# An antibody Fv and a Streptomyces lectin domain, swap by swap

The target was a ricin B lectin domain-containing protein from Streptomyces.

Target sequence: MSNGVLSTYAATGSYVMVNYYRASGGSLTARLGHERNGTNSWWAYENMSTVPRHYSQQRSLTASCSVIIGKLYTSSGATYATPPVDPC

Starting Fv, numbered sequentially along each chain: VH: QVQLVQSGAEVKKPGASVKVSCKGSGYTSNIFLIHWVRQAPGQRLEWIGEILPTLGVPKYNQKFKGRVTLTVDISASTAYMELSSLRSEDTAVYYCAREDFRLPPGHALDIWGQGTLVTVSS VL: DVVMTQSPLSLPVTPGEPASISCRSSQSLVDSNGNNYLNWYLQKPGQSPQLLIYGASNRASGVPDRFSGSGSGTDFTLKISRVEAEDVGVYYCMQAYHDTPTFGQGTKVEIK

The predicted pose of the binder on its target:
């Protein structure tokens, strides 16, 4: 992603946080999410038009050592992903 | 342990500039922002701006637009705030502070520098 | 800018008694996922601010459990269940949802 940095933090496999620091760009409606074991989970859409700005979401998960991929999904249909994170 | 160490106190004349340094660690990480906040005597805290060290992209409080410049020298592990066209109202303690993206929902300033007193007097 | 209004501005307390500080925002601080972008700081005499509460209700590392935060949207509260002498200083709320982060006026807590 050239407009910012998408990152994933996971601890012990029971918690995930996905962060998007958006440095530049115009209007954007998008949602953060994550994938584990082939299943996507999404937070609600938010207006990410303000730049530069840190956008962040987190949740508890059922504990697992499966890798987690942080994601950004735009209302125009584009998907961006972090490298996989080993939470254990 | 992460620690933010700021440059020493400054005395300036109106119209001059000041550059405050903030030496720390983790400036190669994409999950830490450096913020600048000031506190005039007896006044509330006031946010000046932020910068992501790895991208060098600043965000400024519009109140200071045109007078403040935030930069980072990653190789020196040092962030800088420069404030120009100083006025007596700019007399304050200037803090650098770290945001750790791992503190949800973000934007919390978990580590603060010791502060730098800038005095502007004629 | 979003105006943050604290009440009271001065809070003399007796050690061992509870204390409560109110913070009101001129605009909502909750996002579409239910997160509240409200932080609390304590500035002890002669020191830098220190983070107490983030996200309205989460205690920062090393903060005693006598401190608790609550509220959502525009109205937030910091409570100290039993005030200790080391709790003196100025407490600030800070909103970080809107474009320019802004702080409340501060609440000075002192032993009477």
């Amino acid at each position: 992603m050239s407009n910012g940095v998408l990152s994933t933090y996971a601890a012990t496999g029971s918690y995930v946080m996905v962060n998007y620091y958006r440095a530049s760009g115009g209007s954007l409606t998008a949602r953060l999410g994550h994938e584990r074991n082939g299943t996507n989970s999404w937070w609600a859409y938010e207006n990410m038009s303000t730049v530069p700005r840190h956008y962040s979401q987190q949740r508890s998960l059922t504990a697992s050592c499966s890798v987690i991929i942080g994601k950004l999904y735009t209302s125009s249909g584009a998907t961006y992903a972090t490298p996989p994170v080993d939470p254990c | 342990q992460v620690q933010l160490v700021q440059s020493g106190a400054e005395v300036k004349k109106p119209g001059a500039s000041v550059k405050v340094s903030c030496k720390g660690s983790g400036y190669t990480s994409n999950i830490f922002l450096i913020h600048w906040v000031r506190q005039a005597p007896g006044q509330r805290l006031e946010w000046i701006g932020e910068i992501l060290p790895t991208l060098g992209v600043p965000k400024y409080n519009q109140k200071f637009k045109g007078r403040v410049t935030l930069t980072v020298d990653i190789s020196a592990s040092t962030a800088y705030m420069e404030l120009s066209s100083l006025r007596s109202e700019d007399t304050a303690v200037y803090y650098c502070a770290r945001e750790d993206f791992r503190l949800p929902p973000g934007h919390a300033l978990d580590i603060w520098g010791q502060g730098t007193l800038v005095t502007v007097s004629s | 800018d979003v105006v943050m209004t604290q009440s009271p501005l001065s809070l003399p307390v007796t050690p061992g008694e509870p204390a409560s500080i109110s913070c009101r925002s001129s605009q909502s601080l909750v996002d579409s996922n239910g997160n509240n972008y409200l932080n609390w700081y304590l500035q002890k005499p002669g020191q830098s601010p220190q983070l107490l509460i983030y996200g309205a209700s989460n205690r920062a590392s090393g903060v005693p459990d006598r401190f608790s935060g609550s509220g959502s949207g525009t109205d937030f509260t910091l409570k100290i269940s039993r005030v200790e002498a080391e709790d003196v200083g100025v407490y600030y709320c800070m909103q970080a949802y809107h474009d320019t982060p802004t702080f409340g006026q501060g609440t000075k807590v002192e032993i009477k």

All structures and binding outcomes here were predicted computationally, not measured.

## The heavy loops and light CDR1

The first variant was heavy R102G + light D31N. Heavy Arg102 lay against target Tyr9, and light Asp31 hydrogen-bonded to target Gln57. The modelled interaction got much weaker, leaving the starting design as the incumbent, the best so far. No reliable pose emerged to show which swap was responsible.

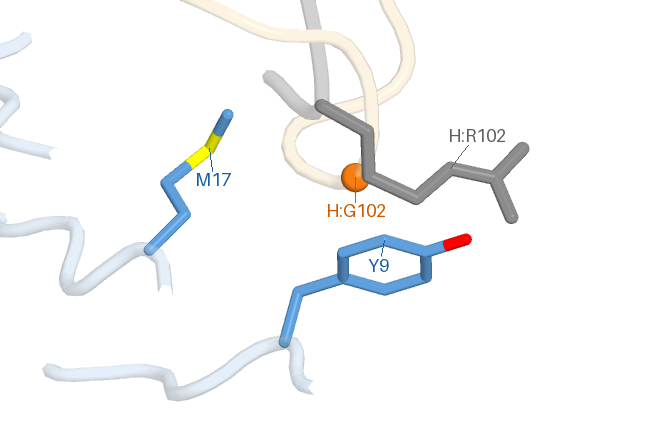
Heavy R102G beside target Tyr9 and Met17, with the old side chain gray, the new residue orange and the target's residues blue. Only one of the repeated predictions is pictured each time, with dashes for its possible hydrogen bonds; the discussion ignores those that don't recur across predictions.

Next came heavy L33M + light D99W. Heavy Leu33 rested on target Tyr21, while light Asp99 only grazed target Thr50 and Arg53. This was a far poorer predicted binder, with no dependable placement. A bulky tryptophan may not have fitted at the interface edge, though the flexible methionine could also have contributed.

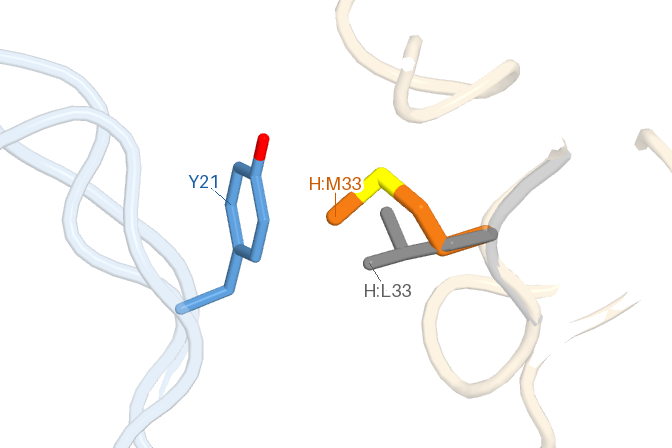
Heavy L33M near target Tyr21, with the variant laid onto the incumbent's pose.

Heavy L33I + L52F changed two leucines that both touched target Tyr21. The modelled interaction got stronger, and this became the incumbent. Heavy Ile33 and Phe52 both stayed against that tyrosine, and the phenylalanine also reached target Val5. Its ring probably covered the hydrophobic patch more fully, although neither swap was tested alone.

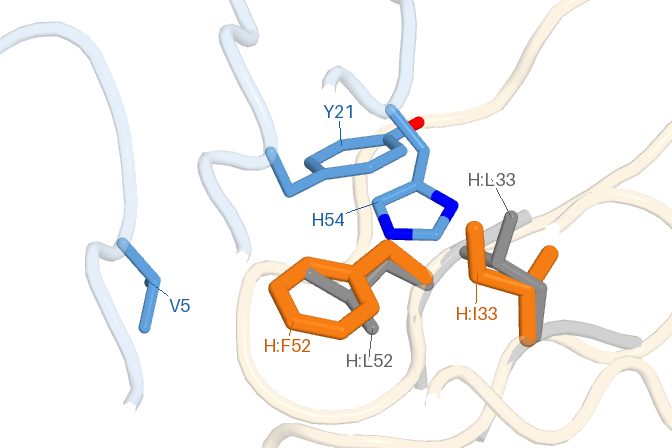
Heavy L33I + L52F with target Val5, Tyr21 and His54.

In heavy R102F + light N33Y, aromatic rings replaced the arginine on target Tyr9 and an asparagine nestled against target Trp43, Ala44 and Gln57. That asparagine also hydrogen-bonded to the alanine's backbone. Predicted binding fell sharply, and the pair was dropped. The pose was uncertain, but tyrosine may have been too large for the asparagine's niche.

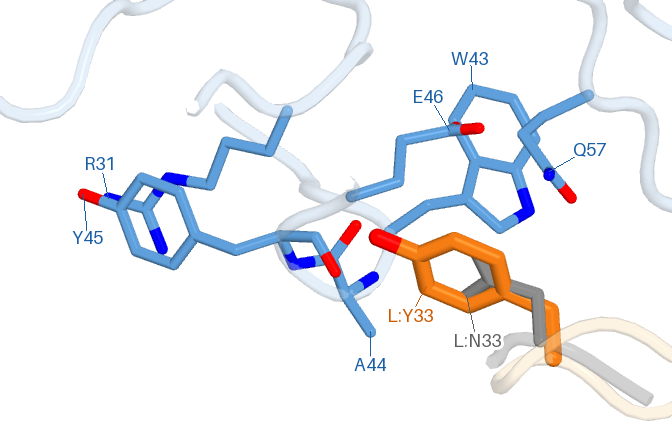
Light N33Y, laid onto the incumbent's pose, among target Arg31, Trp43, Ala44, Tyr45, Glu46 and Gln57.

Heavy F101T + light S32Y followed. Heavy Phe101 sat against target Asn19, Tyr21 and His54, and light Ser32 hydrogen-bonded to the backbone of target Tyr45. The result was a much poorer predicted binder that could not be placed with confidence. Threonine probably could not cover those strand residues as a ring did, though losing the serine may also have mattered.

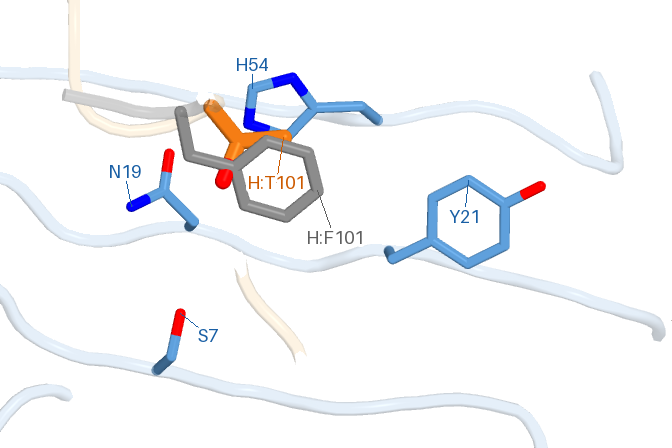
Heavy F101T, laid onto the incumbent's pose, with target Ser7, Asn19, Tyr21 and His54.

Heavy F101I + light N33L put aliphatic side chains in place of that same phenylalanine and the asparagine bonded to the backbone of target Ala44. The modelled interaction again got far weaker, with no trustworthy pose. Hydrophobicity alone seemed insufficient at one or both sites: isoleucine has no flat aromatic face, and leucine's side chain cannot hydrogen-bond.

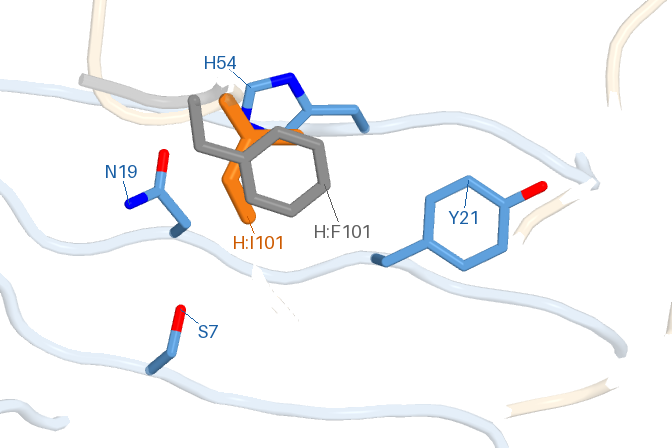
Heavy F101I, overlaid on the incumbent's pose, facing target Ser7, Asn19, Tyr21 and His54.

## Around the target's Val5, Arg53 and His54

Heavy L55Y + H107T altered a leucine touching target Val5 and a histidine that leaned on target His54 and hydrogen-bonded to its backbone. The incumbent remained the better predicted binder by a wide margin. The variant had no clear pose, so crowding by tyrosine and threonine's short reach were only possible explanations.

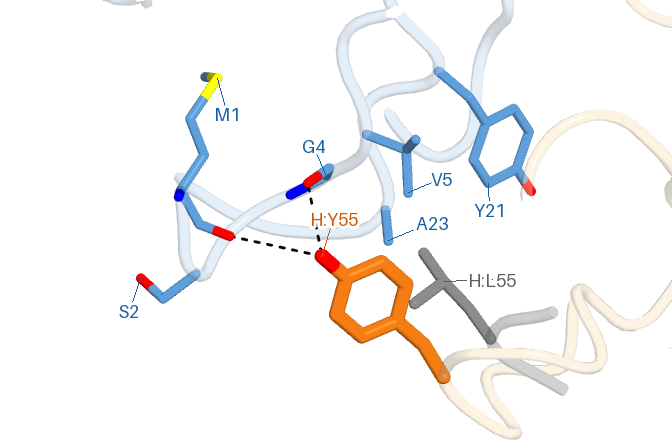
Heavy L55Y near target Met1, Ser2, Gly4, Val5, Tyr21 and Ala23.

Light N33Q + Y97K lengthened the asparagine beside target Trp43, Ala44 and Gln57, and replaced a tyrosine whose backbone hydrogen-bonded to target Arg53. Predicted binding was much weaker, and the complex was unresolved. Lysine may have been repelled by that arginine. Light position 33 might also need asparagine's exact length, although all three of its replacements came with another swap.

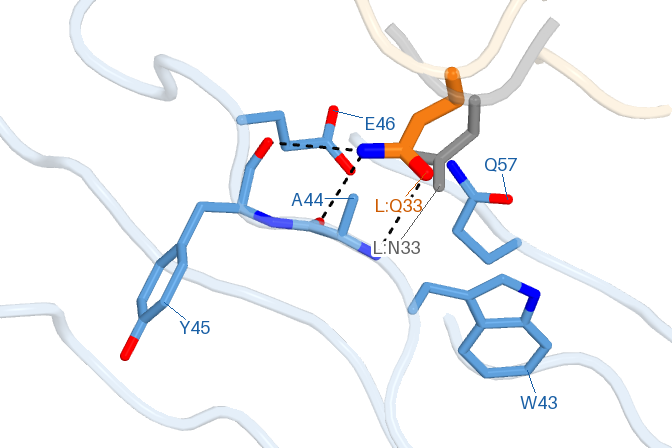
Light N33Q beside target Trp43, Ala44, Tyr45, Glu46 and Gln57.

## Facing the target's Tyr9 and Tyr21

Heavy R102G + light L29V removed the arginine on target Tyr9 and shortened a leucine with no steady target contact. This was a better predicted binder, and both swaps were carried forward. Heavy Gly102 only brushed target Tyr9 and Met17, and light Val29 still made no lasting contact. However, heavy Phe101 gained a backbone hydrogen bond to target Asn19, and heavy Pro105 met target Gln57.

Glycine may have let heavy CDR3 settle against the strands. The result also cast suspicion on light D31N in the first variant, though the background had changed since then.

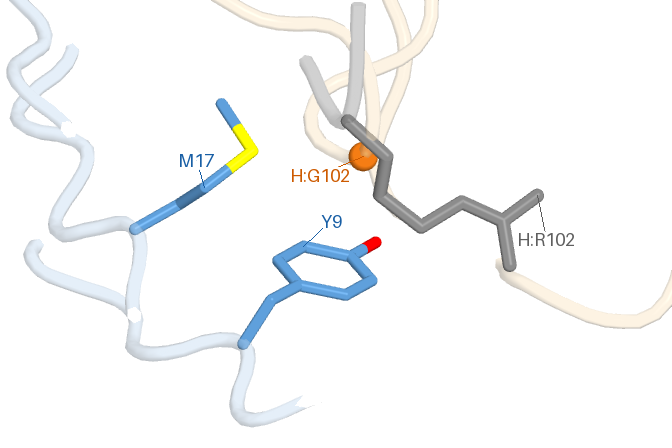
Heavy R102G with target Tyr9 and Met17.

Heavy F52W, on its own, enlarged the ring lying on target Val5 and Tyr21. The modelled interaction got much weaker, and no convincing pose remained. Since this site had accommodated both leucine and phenylalanine, tryptophan probably exceeded the available space.

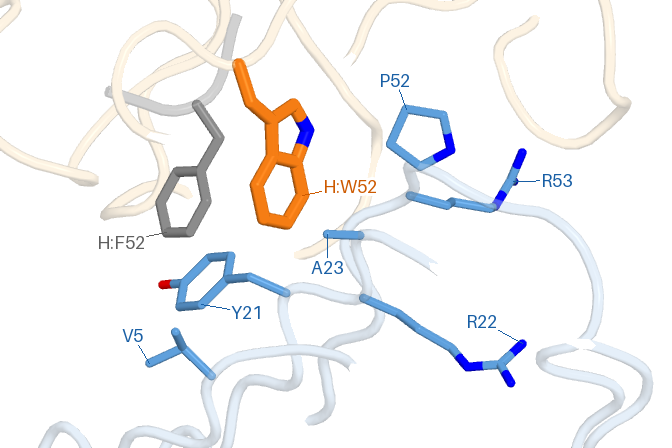
Heavy F52W among target Val5, Tyr21, Arg22, Ala23, Pro52 and Arg53.

Heavy G102H + light Y97Q replaced the glycine skimming target Tyr9 and Met17 and the tyrosine whose backbone bonded to target Arg53. The variant was a poorer predicted binder and was set aside. Yet heavy His102 contacted target Tyr9, light Gln97 kept the backbone bond and added another to target Arg53, and heavy Glu50 gained one to target Tyr21. These contacts did not explain the decline.

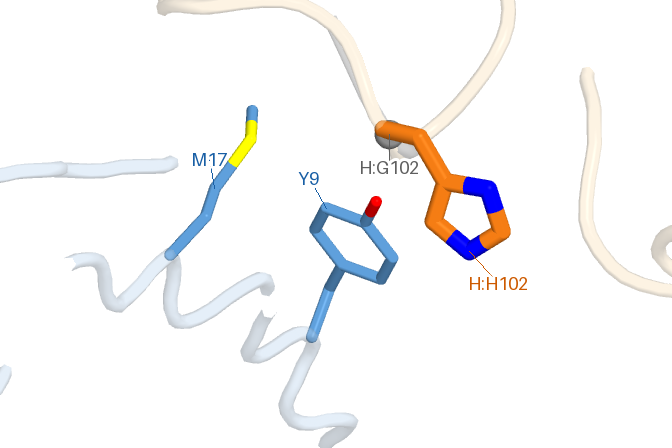
Heavy G102H next to target Tyr9 and Met17.

Heavy G102L + H107Q changed the same glycine and the histidine held against target His54. Here the modelled interaction weakened greatly. Heavy Leu102 reached target Tyr9, but heavy Gln107 scarcely met target Arg53 and His54. Heavy Phe101 lost its backbone bond to target Asn19, while heavy Ile33 and Pro105 came away from target His54 and Ser56, respectively. Together, the swaps seemed to have unseated heavy CDR3.

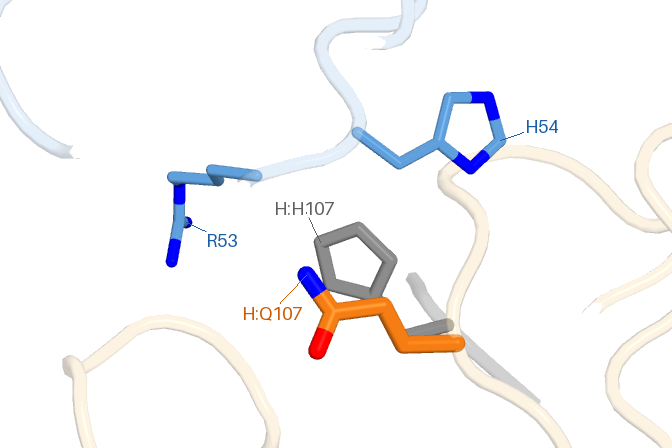
Heavy H107Q with target Arg53 and His54.

## Around the target's Met17, Gln57 and Gln58

Light N35H exchanged an asparagine that hydrogen-bonded to target Gln57. The modelled interaction got much stronger, making this the incumbent. Light His35 itself made only glancing contact with target Gln57 and Gln58, and the gains appeared elsewhere. Heavy Glu50 hydrogen-bonded to target Tyr21, heavy Leu103 met target Tyr15, and heavy Pro105 traded target Ser56 and Gln57 for Met17. Heavy Pro104 left target Gln58.

The benefit was probably indirect, with histidine nudging heavy CDR3 from polar neighbors toward more hydrophobic ones.

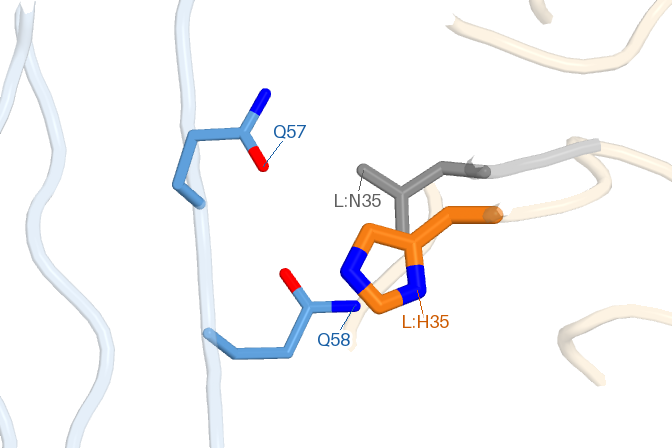
Light N35H beside target Gln57 and Gln58.

Heavy G102P + H107N replaced the glycine near target Tyr9 and Met17 and the histidine that touched and hydrogen-bonded to target His54. A far poorer predicted binder resulted, with no settled pose. Proline may have restricted the loop's backbone, and asparagine lacked the histidine's ring.

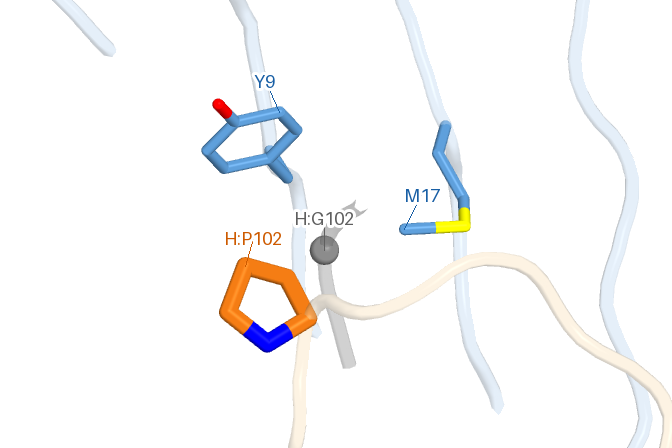
Heavy G102P near target Tyr9 and Met17.

Heavy G102P + light D31N paired that proline swap with a change to the aspartate bonded to target Gln57. Once more the modelled interaction got far weaker, and placement was unreliable. Each swap had now appeared in two steep declines, consistent with a need for loop freedom and for a carboxylate acceptor, but neither was isolated.

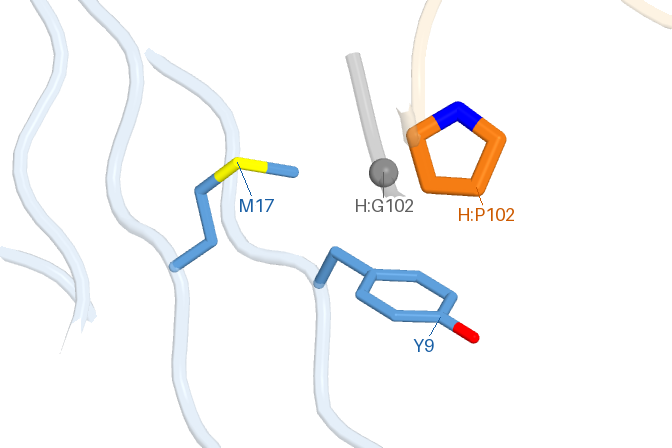
Heavy G102P shown with target Tyr9 and Met17.

Heavy E99H + P105N changed a glutamate hydrogen-bonded to target His54 and a proline resting on target Met17 and Gln58. Predicted binding dropped far below the incumbent's. Heavy His99 still bonded to target His54 and also lay against it, but heavy Asn105 hardly touched the target. The bond from heavy Glu50 to target Tyr21 disappeared, as did the contact of heavy Leu103 with target Tyr15. Losing proline's rigid, nonpolar ring was a plausible cause, though the lost charge could have contributed.

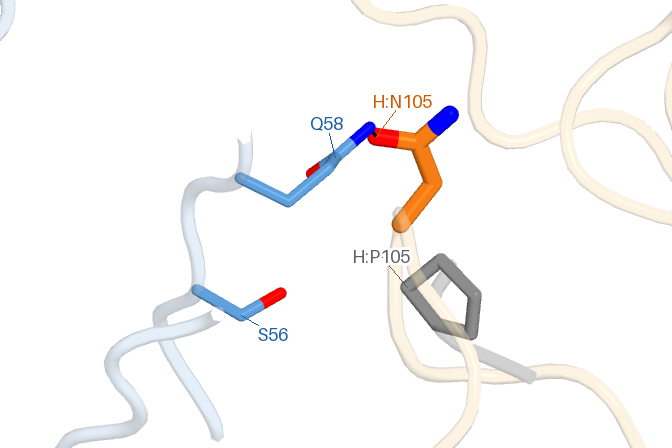
Heavy P105N near target Ser56 and Gln58, with the old binder laid onto the new pose.

## The interface as a whole

The best design carried heavy L33I + L52F + R102G and light L29V + N35H. It was a far better predicted binder than the start, with a confidently modelled interface.

Final sequence: VH: QVQLVQSGAEVKKPGASVKVSCKGSGYTSNIFIIHWVRQAPGQRLEWIGEIFPTLGVPKYNQKFKGRVTLTVDISASTAYMELSSLRSEDTAVYYCAREDFGLPPGHALDIWGQGTLVTVSS VL: DVVMTQSPLSLPVTPGEPASISCRSSQSVVDSNGHNYLNWYLQKPGQSPQLLIYGASNRASGVPDRFSGSGSGTDFTLKISRVEAEDVGVYYCMQAYHDTPTFGQGTKVEIK

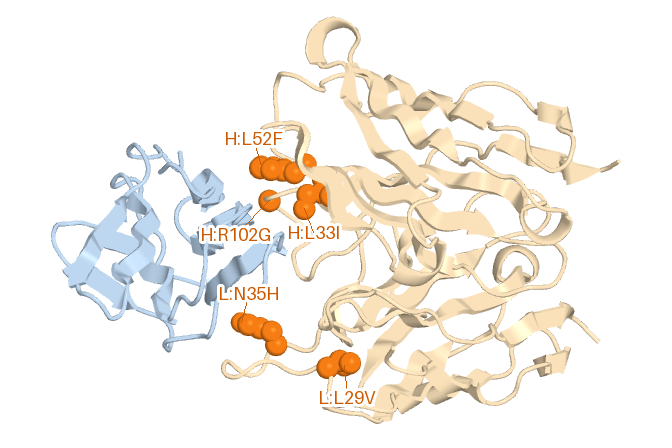
The final complex, with the target pale blue, the binder pale orange and side chains that differ from the start as orange spheres.

The predictions favored hydrophobic cover over target Val5 and Tyr21, supplied by heavy Ile33, Phe52 and Leu55, with heavy Glu50 hydrogen-bonding to the tyrosine. Around target His54, they favored an aromatic ring at heavy 101 and hydrogen bonds from heavy Glu99 and His107. Heavy CDR3 did best with glycine at 102, leucine at 103 against target Tyr9 and Tyr15, and proline at 105 against target Met17 and Gln58. Near target Gln57, the preferred light residues were the short, polar Asp31 and Asn33, together with His35, the clearest single gain.

The clearest thing to avoid was tryptophan at heavy 52. With less certainty, because the swaps came in pairs, the predictions also disfavored replacing heavy Phe101, Gly102 or His107, or light Asp31 or Asn33.